Biochemist: The target is a Cro/C1-type helix-turn-helix domain protein: MTTTYKKARLRAKLKLADASEIIGIDEKDLGRIEKGIVKPSLFILKRMAYKYRVTTDYLLGVQL

The starting antibody Fv, numbered sequentially along each chain, is: VH: EVQLVQSGAEVKKPGSSVKVSCKASGYTLSSYAISWVRQAPGQGLEWMGVIVPIKDIINYAQKFQGRVTITADESTSTAYMELSSLRSEDTAVYYCARWSLPIDDSEIYWGQGTLVTVSS VL: NFMLTQPHSVSESPGKTVTISCTRSSGSIGIFGVQWYQQRPGSAPTTVIYENNKRQSGVPDRFSGSIDSSSNSASLTISGLKTEDEADYYCQSSGISNSDEVFGGGTKLTVL

Predicted complex (target, then binder):
């Protein structure tokens, strides 16, 4: 099953290692976020949205 | 301009609950993060949790998971923090703060604090 | 998770400059970001610096924030010290997880 975090990364055409470098966290932690094991802080959520060029609503799965 | 006004001091018995209110003015409550932070007498600041109503984000510090509930009522522009199963070590001043949002203005504003005393 | 370490106290004379440090134990302090809060005795905290080096509205420009990547530390610098600057100062930063919001232990600034 592919989480919205992983979908956003794949949509941006980024490998896990490249995405982790851009976001500023290690690859293991980004992988845990993508697997739903760790919920990201508001700060990390903001960086993911900015770096992947998506909204925080998209990442959280909120439809308006 | 931006103001956070908290409910008055409370005295509680061990095992009970307390619900502290935080009324926001000068901005739209639902659009910004509200964090709750406490400070025991003579101690430092301790983060408890955050709510971002419009994003459906509610997060708690691990220490308080299962005892704290943070809510917001947009119609009254008021956020709430409820702490259950109170102990004497929960005696502290409780603050609300307009916290940093993921994509908005990151300026942080504090309420005046609410003293909660837990004693028999 | 991580820790933020501050000196317990610093002191300096009026008109002089003081620097308060905040060292992060793991993860880049500059990337995760740092806030600085001032708390006068008996009062609520107020925000001085957010996002490493941005001053909160109404804070004098004699307050500044900086990052030193080599020591993984942040600094709050107060120039032209005034007696009203005597307060406790806290740094704060975020971690990876939504439960990783951490304050430093606080620094008592005495203006002699």
């Amino acid at each position: 099953m592919t989480t919205t975090y992983k979908k956003a990364r794949l949509r941006a055409k980024l490998k896990l290692a490249d995405a982790s470098e851009i976001i500023g966290i290690d690859e293991k932690d980004l992988g845990r976020i993508e697997k739903g094991i760790v919920k990201p802080s508001l700060f990390i959520l903001k960086r993911m949205a900015y770096k992947y060029r998506v909204t925080t609503d998209y990442l959280l799965g909120v439809q308006l | 301009e931006v103001q956070l006004v908290q409910s008055g001091a409370e005295v509680k018995k061990p095992g009970s609950s307390v619900k502290v209110s935080c009324k926001a003015s000068g901005y739209t409550l639902s659009s910004y993060a509200i964090s709750w932070v406490r400070q025991a007498p003579g101690q430092g600041l301790e983060w408890m949790g955050v709510i971002v109503p419009i994003k459906d984000i509610i997060n708690y510090a691990q220490k308080f998971q299962g005892r704290v509930t943070i809510t917001a009522d947009e119609s009254t522009s008021t956020a709430y923090m409820e702490l259950s199963s109170l102990r004497s070590e929960d005696t502290a001043v409780y603050y609300c703060a307009r916290w940093s949002l993921p994509i908005d203005d990151s300026e942080i504003y504090w309420g005046q604090g609410t003293l909660v005393t837990v004693s028999s | 998770n991580f820790m933020l370490t501050q000196p317990h106290s610093v002191s300096e004379s009026p008109g002089k400059t003081v620097t308060i440090s905040c060292t992060r134990s793991s993860g880049s302090i500059g990337i995760f970001g740092v806030q600085w809060y001032q708390q006068r005795p008996g009062s609520a905290p107020t925000t001085v610096i957010y996002e490493n080096n941005k001053r909160q509205s109404g804070v004098p420009d004699r307050f500044s924030g900086s990052i030193d990547s080599s020591s993984n530390s942040a600094s709050l610098t107060i120039s032209g010290l005034k007696t009203e600057d005597e307060a406790d100062y806290y740094c704060q930063s975020s971690g990876i997880s939504n439960s990783d919001e951490v304050f430093g232990g606080g620094t008592k600034l005495t203006v002699l």

Structural biologist: All structures and binding outcomes here are computed predictions, not measurements.

Biochemist: The first trial combines light-chain I96P and S97D. I96 contacts target I25 and D29 and shares a backbone hydrogen bond with S41; light-chain S97 grazes target V38 through S41. Briefly, what happens to binding?

Structural biologist: It is predicted to suffer greatly, and no reliable pose emerges. Proline may disrupt the backbone pairing, but either edit could be responsible.

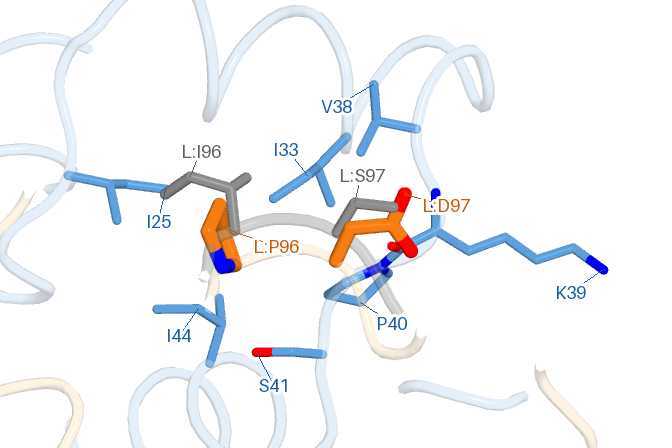
Light-chain I96P and S97D are overlaid on the earlier pose, with old side chains gray, new ones orange, and target residues, including I25, K39 and S41, blue. In every panel, a dashed line is a polar contact in that particular model; only those that persist from model to model count as bonds in the text.

Biochemist: Heavy-chain P102 just brushes target K46. How do you rate P102L?

Structural biologist: Highly beneficial, most likely, so it becomes the current lead. The leucine backbone hydrogen-bonds to target K46, perhaps because removing proline frees the loop. Heavy-chain S31 also gains a hydrogen bond to target D57, and heavy-chain A33 meets target L42.

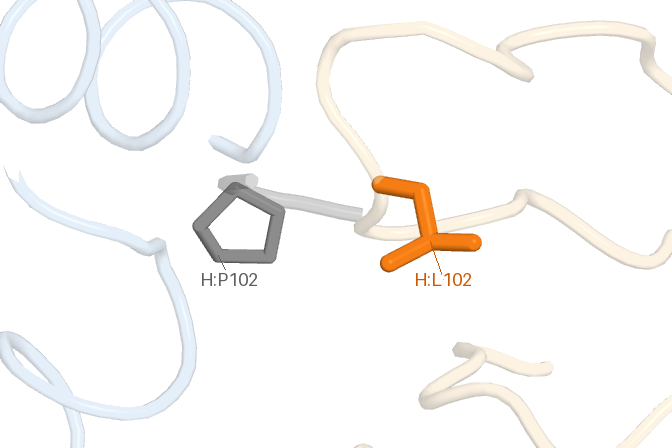
Heavy-chain P102L is shown with the old binder overlaid on the new pose.

Biochemist: Light-chain G30 skims target F43, while light-chain I96 lies against target I25, D29 and I33. Does G30Y with I96R weaken or strengthen association?

Structural biologist: It weakens predicted association sharply, leaving no trustworthy pose. Arginine may suit those isoleucines poorly, though the tyrosine could also interfere.

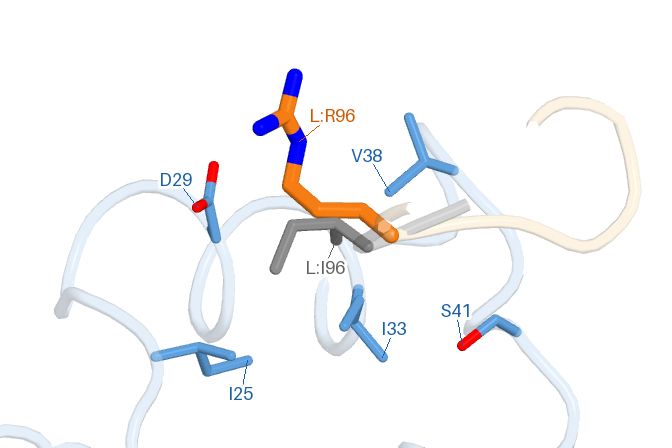
Light-chain I96R is shown with target I25, D29 and I33.

Biochemist: Heavy-chain S31 hydrogen-bonds to target D57, and light-chain G33 hardly reaches target F43. Briefly, heavy-chain S31Y plus light-chain G33F?

Structural biologist: Predicted binding is impaired. The phenylalanine meets target F43, but the tyrosine only grazes D57 and L64, and contacts with target L42 and R47 are lost. Those losses may outweigh the gain, though neither edit is isolated.

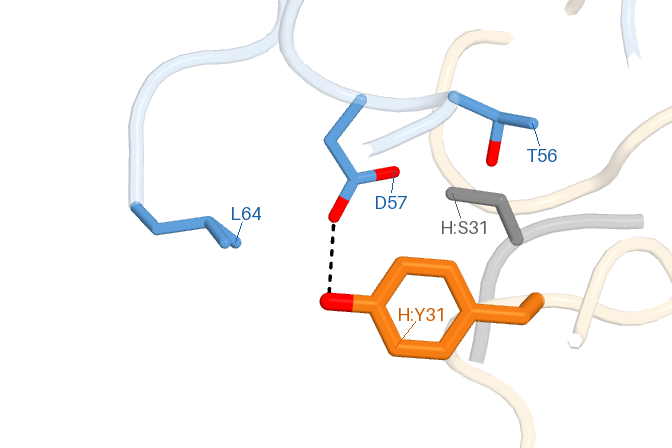
Heavy-chain S31Y is shown with target T56, D57 and L64.

Biochemist: The backbone of heavy-chain I58 hydrogen-bonds to target K39. Your rating for I58T?

Structural biologist: Beneficial, most likely, and it joins the current lead. The same bond persists, so the contacts don't explain the gain.

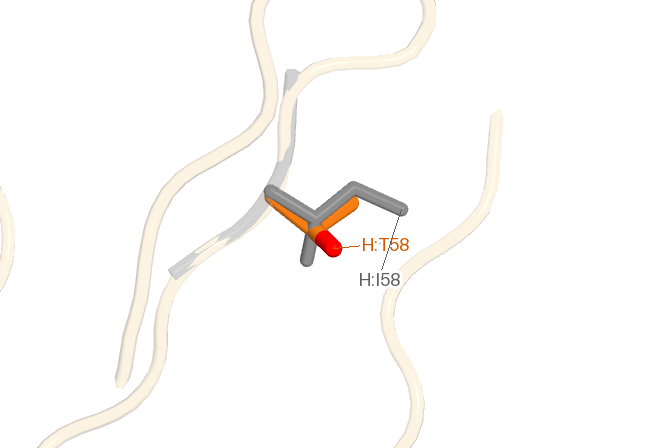
Heavy-chain I58T is shown close up.

Biochemist: Light-chain I31 touches target G24 and R47; light-chain N98 rests against target K39 and pairs with its backbone. Does I31F with N98S weaken or strengthen association?

Structural biologist: It strengthens it in the prediction, and both edits carry forward. The ring spans target I23, G24, I25, F43, I44 and R47, a largely hydrophobic patch that plausibly suits a broad side chain. Serine keeps the backbone pairing and adds a hydrogen bond to the backbone of target K39. Either edit could supply the gain.

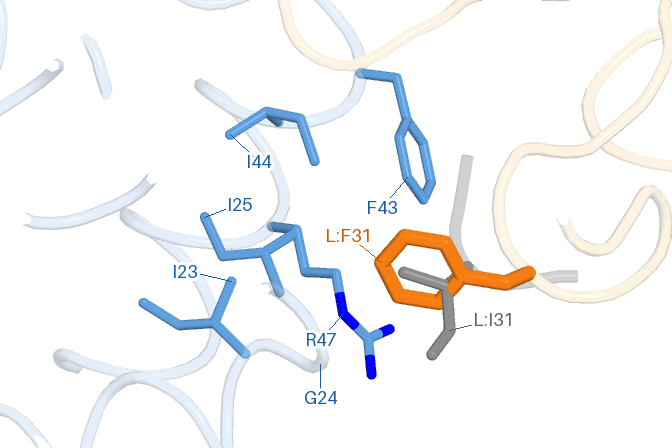
Light-chain I31F is shown with target I23, G24, I25, F43, I44 and R47.

Biochemist: Light-chain F32 now leans on target F43. Briefly, F32Y and binding?

Structural biologist: Essentially no predicted effect, so the current lead stays. Tyrosine keeps that contact, suggesting the hydroxyl adds little.

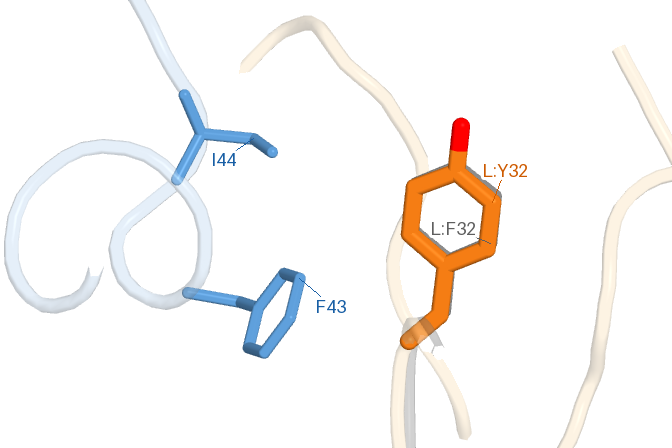
Light-chain F32Y is shown with target F43 and I44.

Biochemist: Heavy-chain D105 grazes target K46, and light-chain S98 bonds to the backbone of target K39. Rate heavy-chain D105G with light-chain S98R.

Structural biologist: Very harmful, most likely, with no dependable pose. Glycine might loosen its loop, or arginine might crowd the backbone pairing.

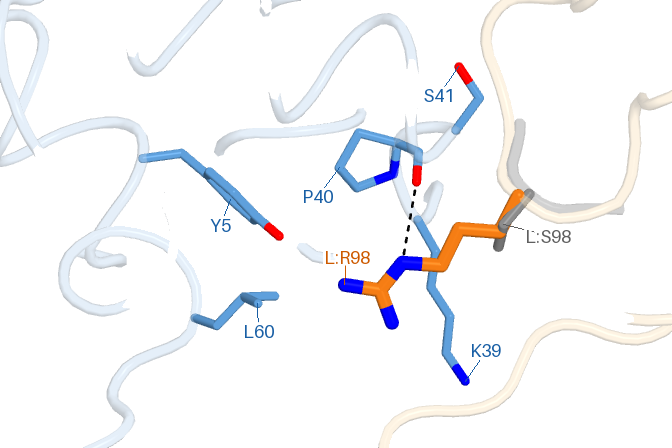
Light-chain S98R is shown with target Y5, K39, P40, S41 and L60.

Biochemist: Light-chain F31 covers the patch around target I25 and I44. Does F31L weaken or strengthen association?

Structural biologist: It weakens modelled association. Leucine reaches only target G24, and light-chain S98 loses its added hydrogen bond. This single edit suggests that the ring's breadth matters.

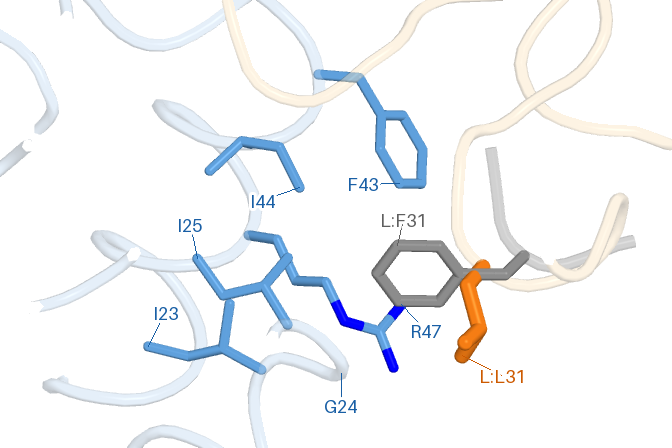
Light-chain F31L is shown with target I23, G24, I25, F43, I44 and R47.

Biochemist: Heavy-chain L101 sits against target L42, its backbone bonded to target T56. Briefly, L101F?

Structural biologist: It severely impairs predicted binding. The backbone bond survives, but the ring contacts target L60 instead of L42. Hydrogen bonds to target D57 and K46 disappear, although light-chain E51 gains a salt bridge to that lysine. The extra bulk may shift the heavy chain.

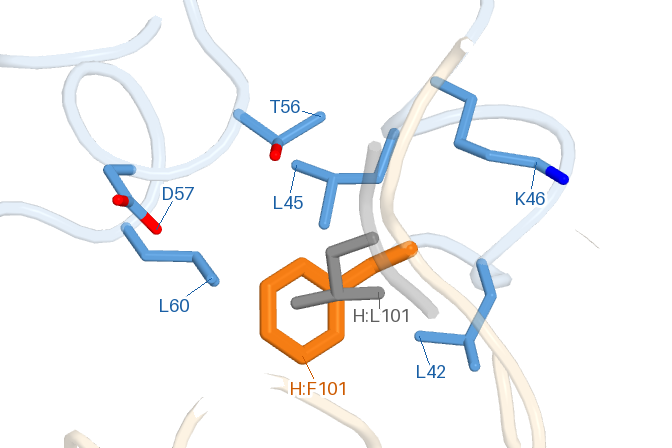
Heavy-chain L101F is shown with target L42, K46, T56, D57 and L60.

Biochemist: Light-chain F31 spans the hydrophobic patch, while light-chain S97 skims target V38 through S41. How do you rate F31I with S97T?

Structural biologist: Very harmful, most likely. Threonine meets target V38 and K39, but isoleucine retains only G24. Lost coverage would fit the F31L result, though threonine may contribute.

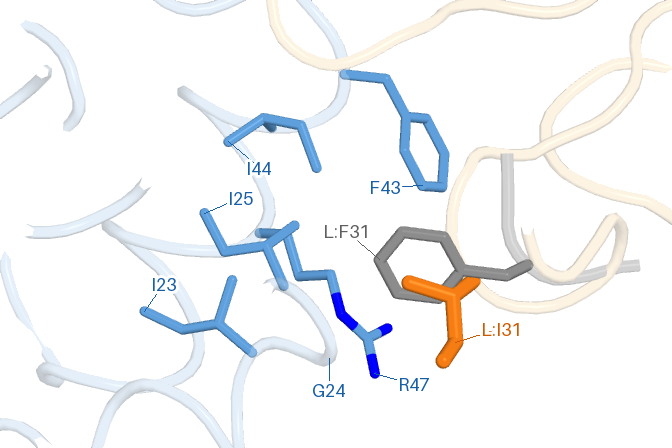
Light-chain F31I is shown with target I23, G24, I25, F43, I44 and R47.

Biochemist: Light-chain F32 contacts target F43. Does F32V weaken or strengthen association?

Structural biologist: It is expected to weaken it greatly. Valine still touches target F43, but light-chain F31 loses target I23, and light-chain S98 loses its added bond. Since tyrosine is tolerated, a ring here may help position its neighbors.

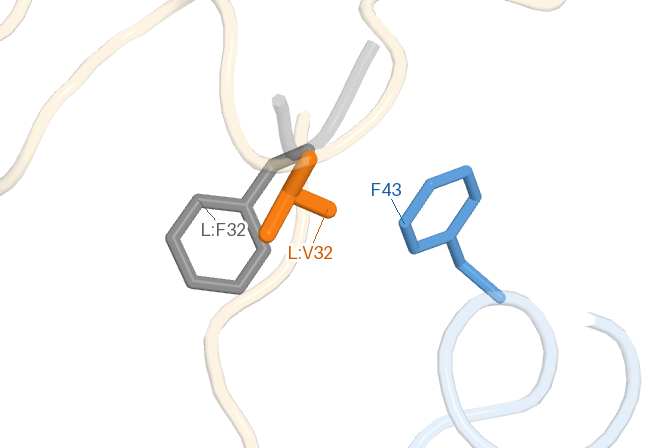
Light-chain F32V is shown with target F43.

Biochemist: Heavy-chain S100 hydrogen-bonds through its backbone to target K46. Briefly, S100R and binding?

Structural biologist: Badly impaired, in the prediction. Arginine loses that bond and merely brushes target F43, while heavy-chain contacts around target L42 and D57 change. A long, positive side chain may fit poorly beside the lysine.

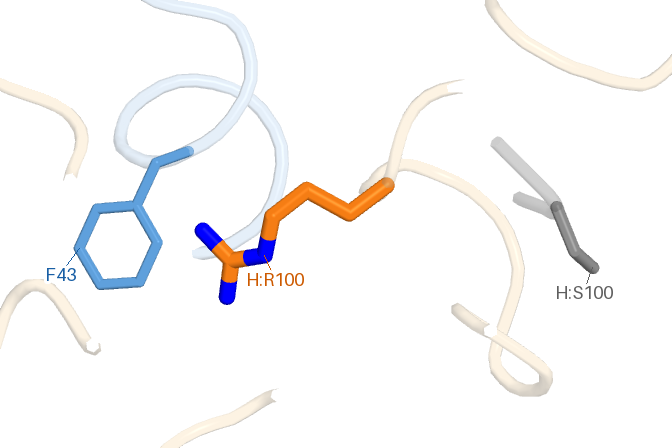
Heavy-chain S100R is shown with target F43, the old binder overlaid on the new pose.

Biochemist: Heavy-chain K55 lies along target L60 and V62; light-chain S97 lightly touches target V38 through S41. Rate heavy-chain K55Y with light-chain S97V.

Structural biologist: Strongly harmful, most likely. Tyrosine hydrogen-bonds to target D57 and touches L60, and valine meets target V38. However, heavy-chain contacts with target V62 vanish, as does the added bond from light-chain S98. Those losses may matter, but the edits can't be separated.

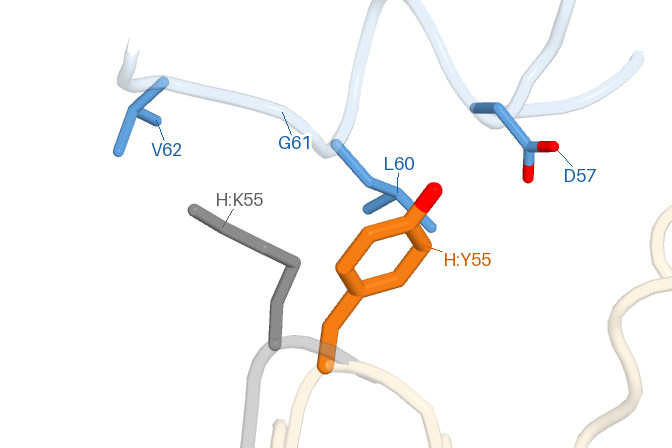
Heavy-chain K55Y is shown with target D57, L60, G61 and V62.

Biochemist: Heavy-chain N59 rests against target K39. Does N59W weaken or strengthen association?

Structural biologist: It weakens computed association. Tryptophan keeps target K39 and reaches L60, but heavy-chain K55 loses target L60 and heavy-chain A33 loses target L42. The large ring may displace useful contacts.

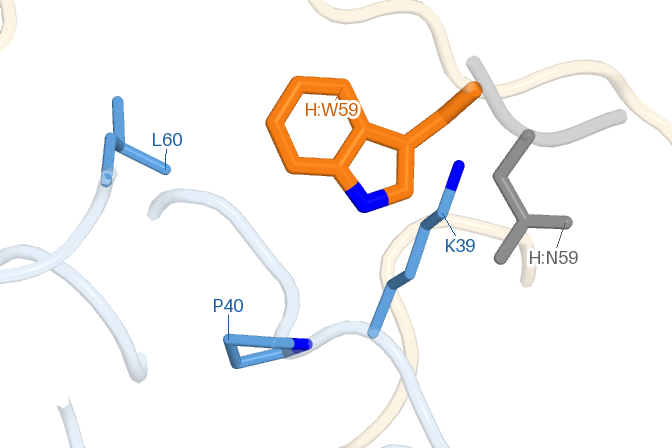
Heavy-chain N59W is shown with target K39, P40 and L60.

Biochemist: Which design is best overall?

Structural biologist: The one carrying heavy-chain I58T and P102L with light-chain I31F and N98S, predicted to bind far better than the start: VH: EVQLVQSGAEVKKPGSSVKVSCKASGYTLSSYAISWVRQAPGQGLEWMGVIVPIKDITNYAQKFQGRVTITADESTSTAYMELSSLRSEDTAVYYCARWSLLIDDSEIYWGQGTLVTVSS VL: NFMLTQPHSVSESPGKTVTISCTRSSGSIGFFGVQWYQQRPGSAPTTVIYENNKRQSGVPDRFSGSIDSSSNSASLTISGLKTEDEADYYCQSSGISSSDEVFGGGTKLTVL

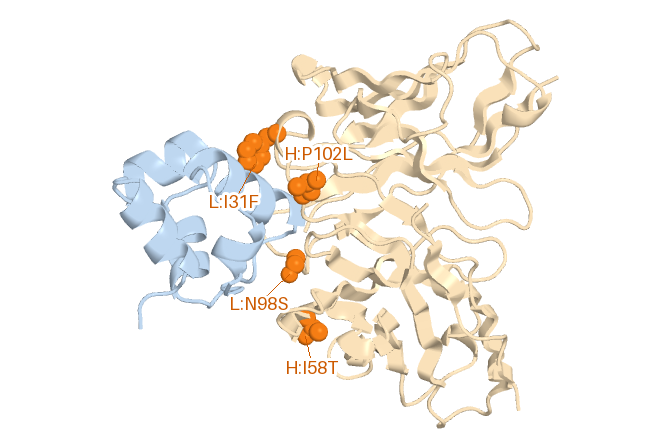
The final complex is shown with the target pale blue, the binder pale orange, and side chains that differ from the start as orange spheres.

Biochemist: What does this target want from a binder?

Structural biologist: On the light chain, the predictions favor phenylalanine at 31 over the target's hydrophobic patch, with an aromatic ring at 32 against target F43. They also favor keeping isoleucine at 96 and a small polar residue at 98, whose backbones pair with target S41 and K39.

On the heavy chain, they favor a small serine at 100 and leucine at 102, both bonding through their backbones to target K46, and leucine at 101 against target L42. Threonine is preferred at 58, for unclear reasons.

They disfavor removing either light-chain ring or adding bulk at heavy-chain 59, 100 or 101. Proline or arginine at light-chain 96 and arginine at 98 also look risky, though they appear only in paired edits. A new contact often fails to help when existing packing or hydrogen bonds are lost with it.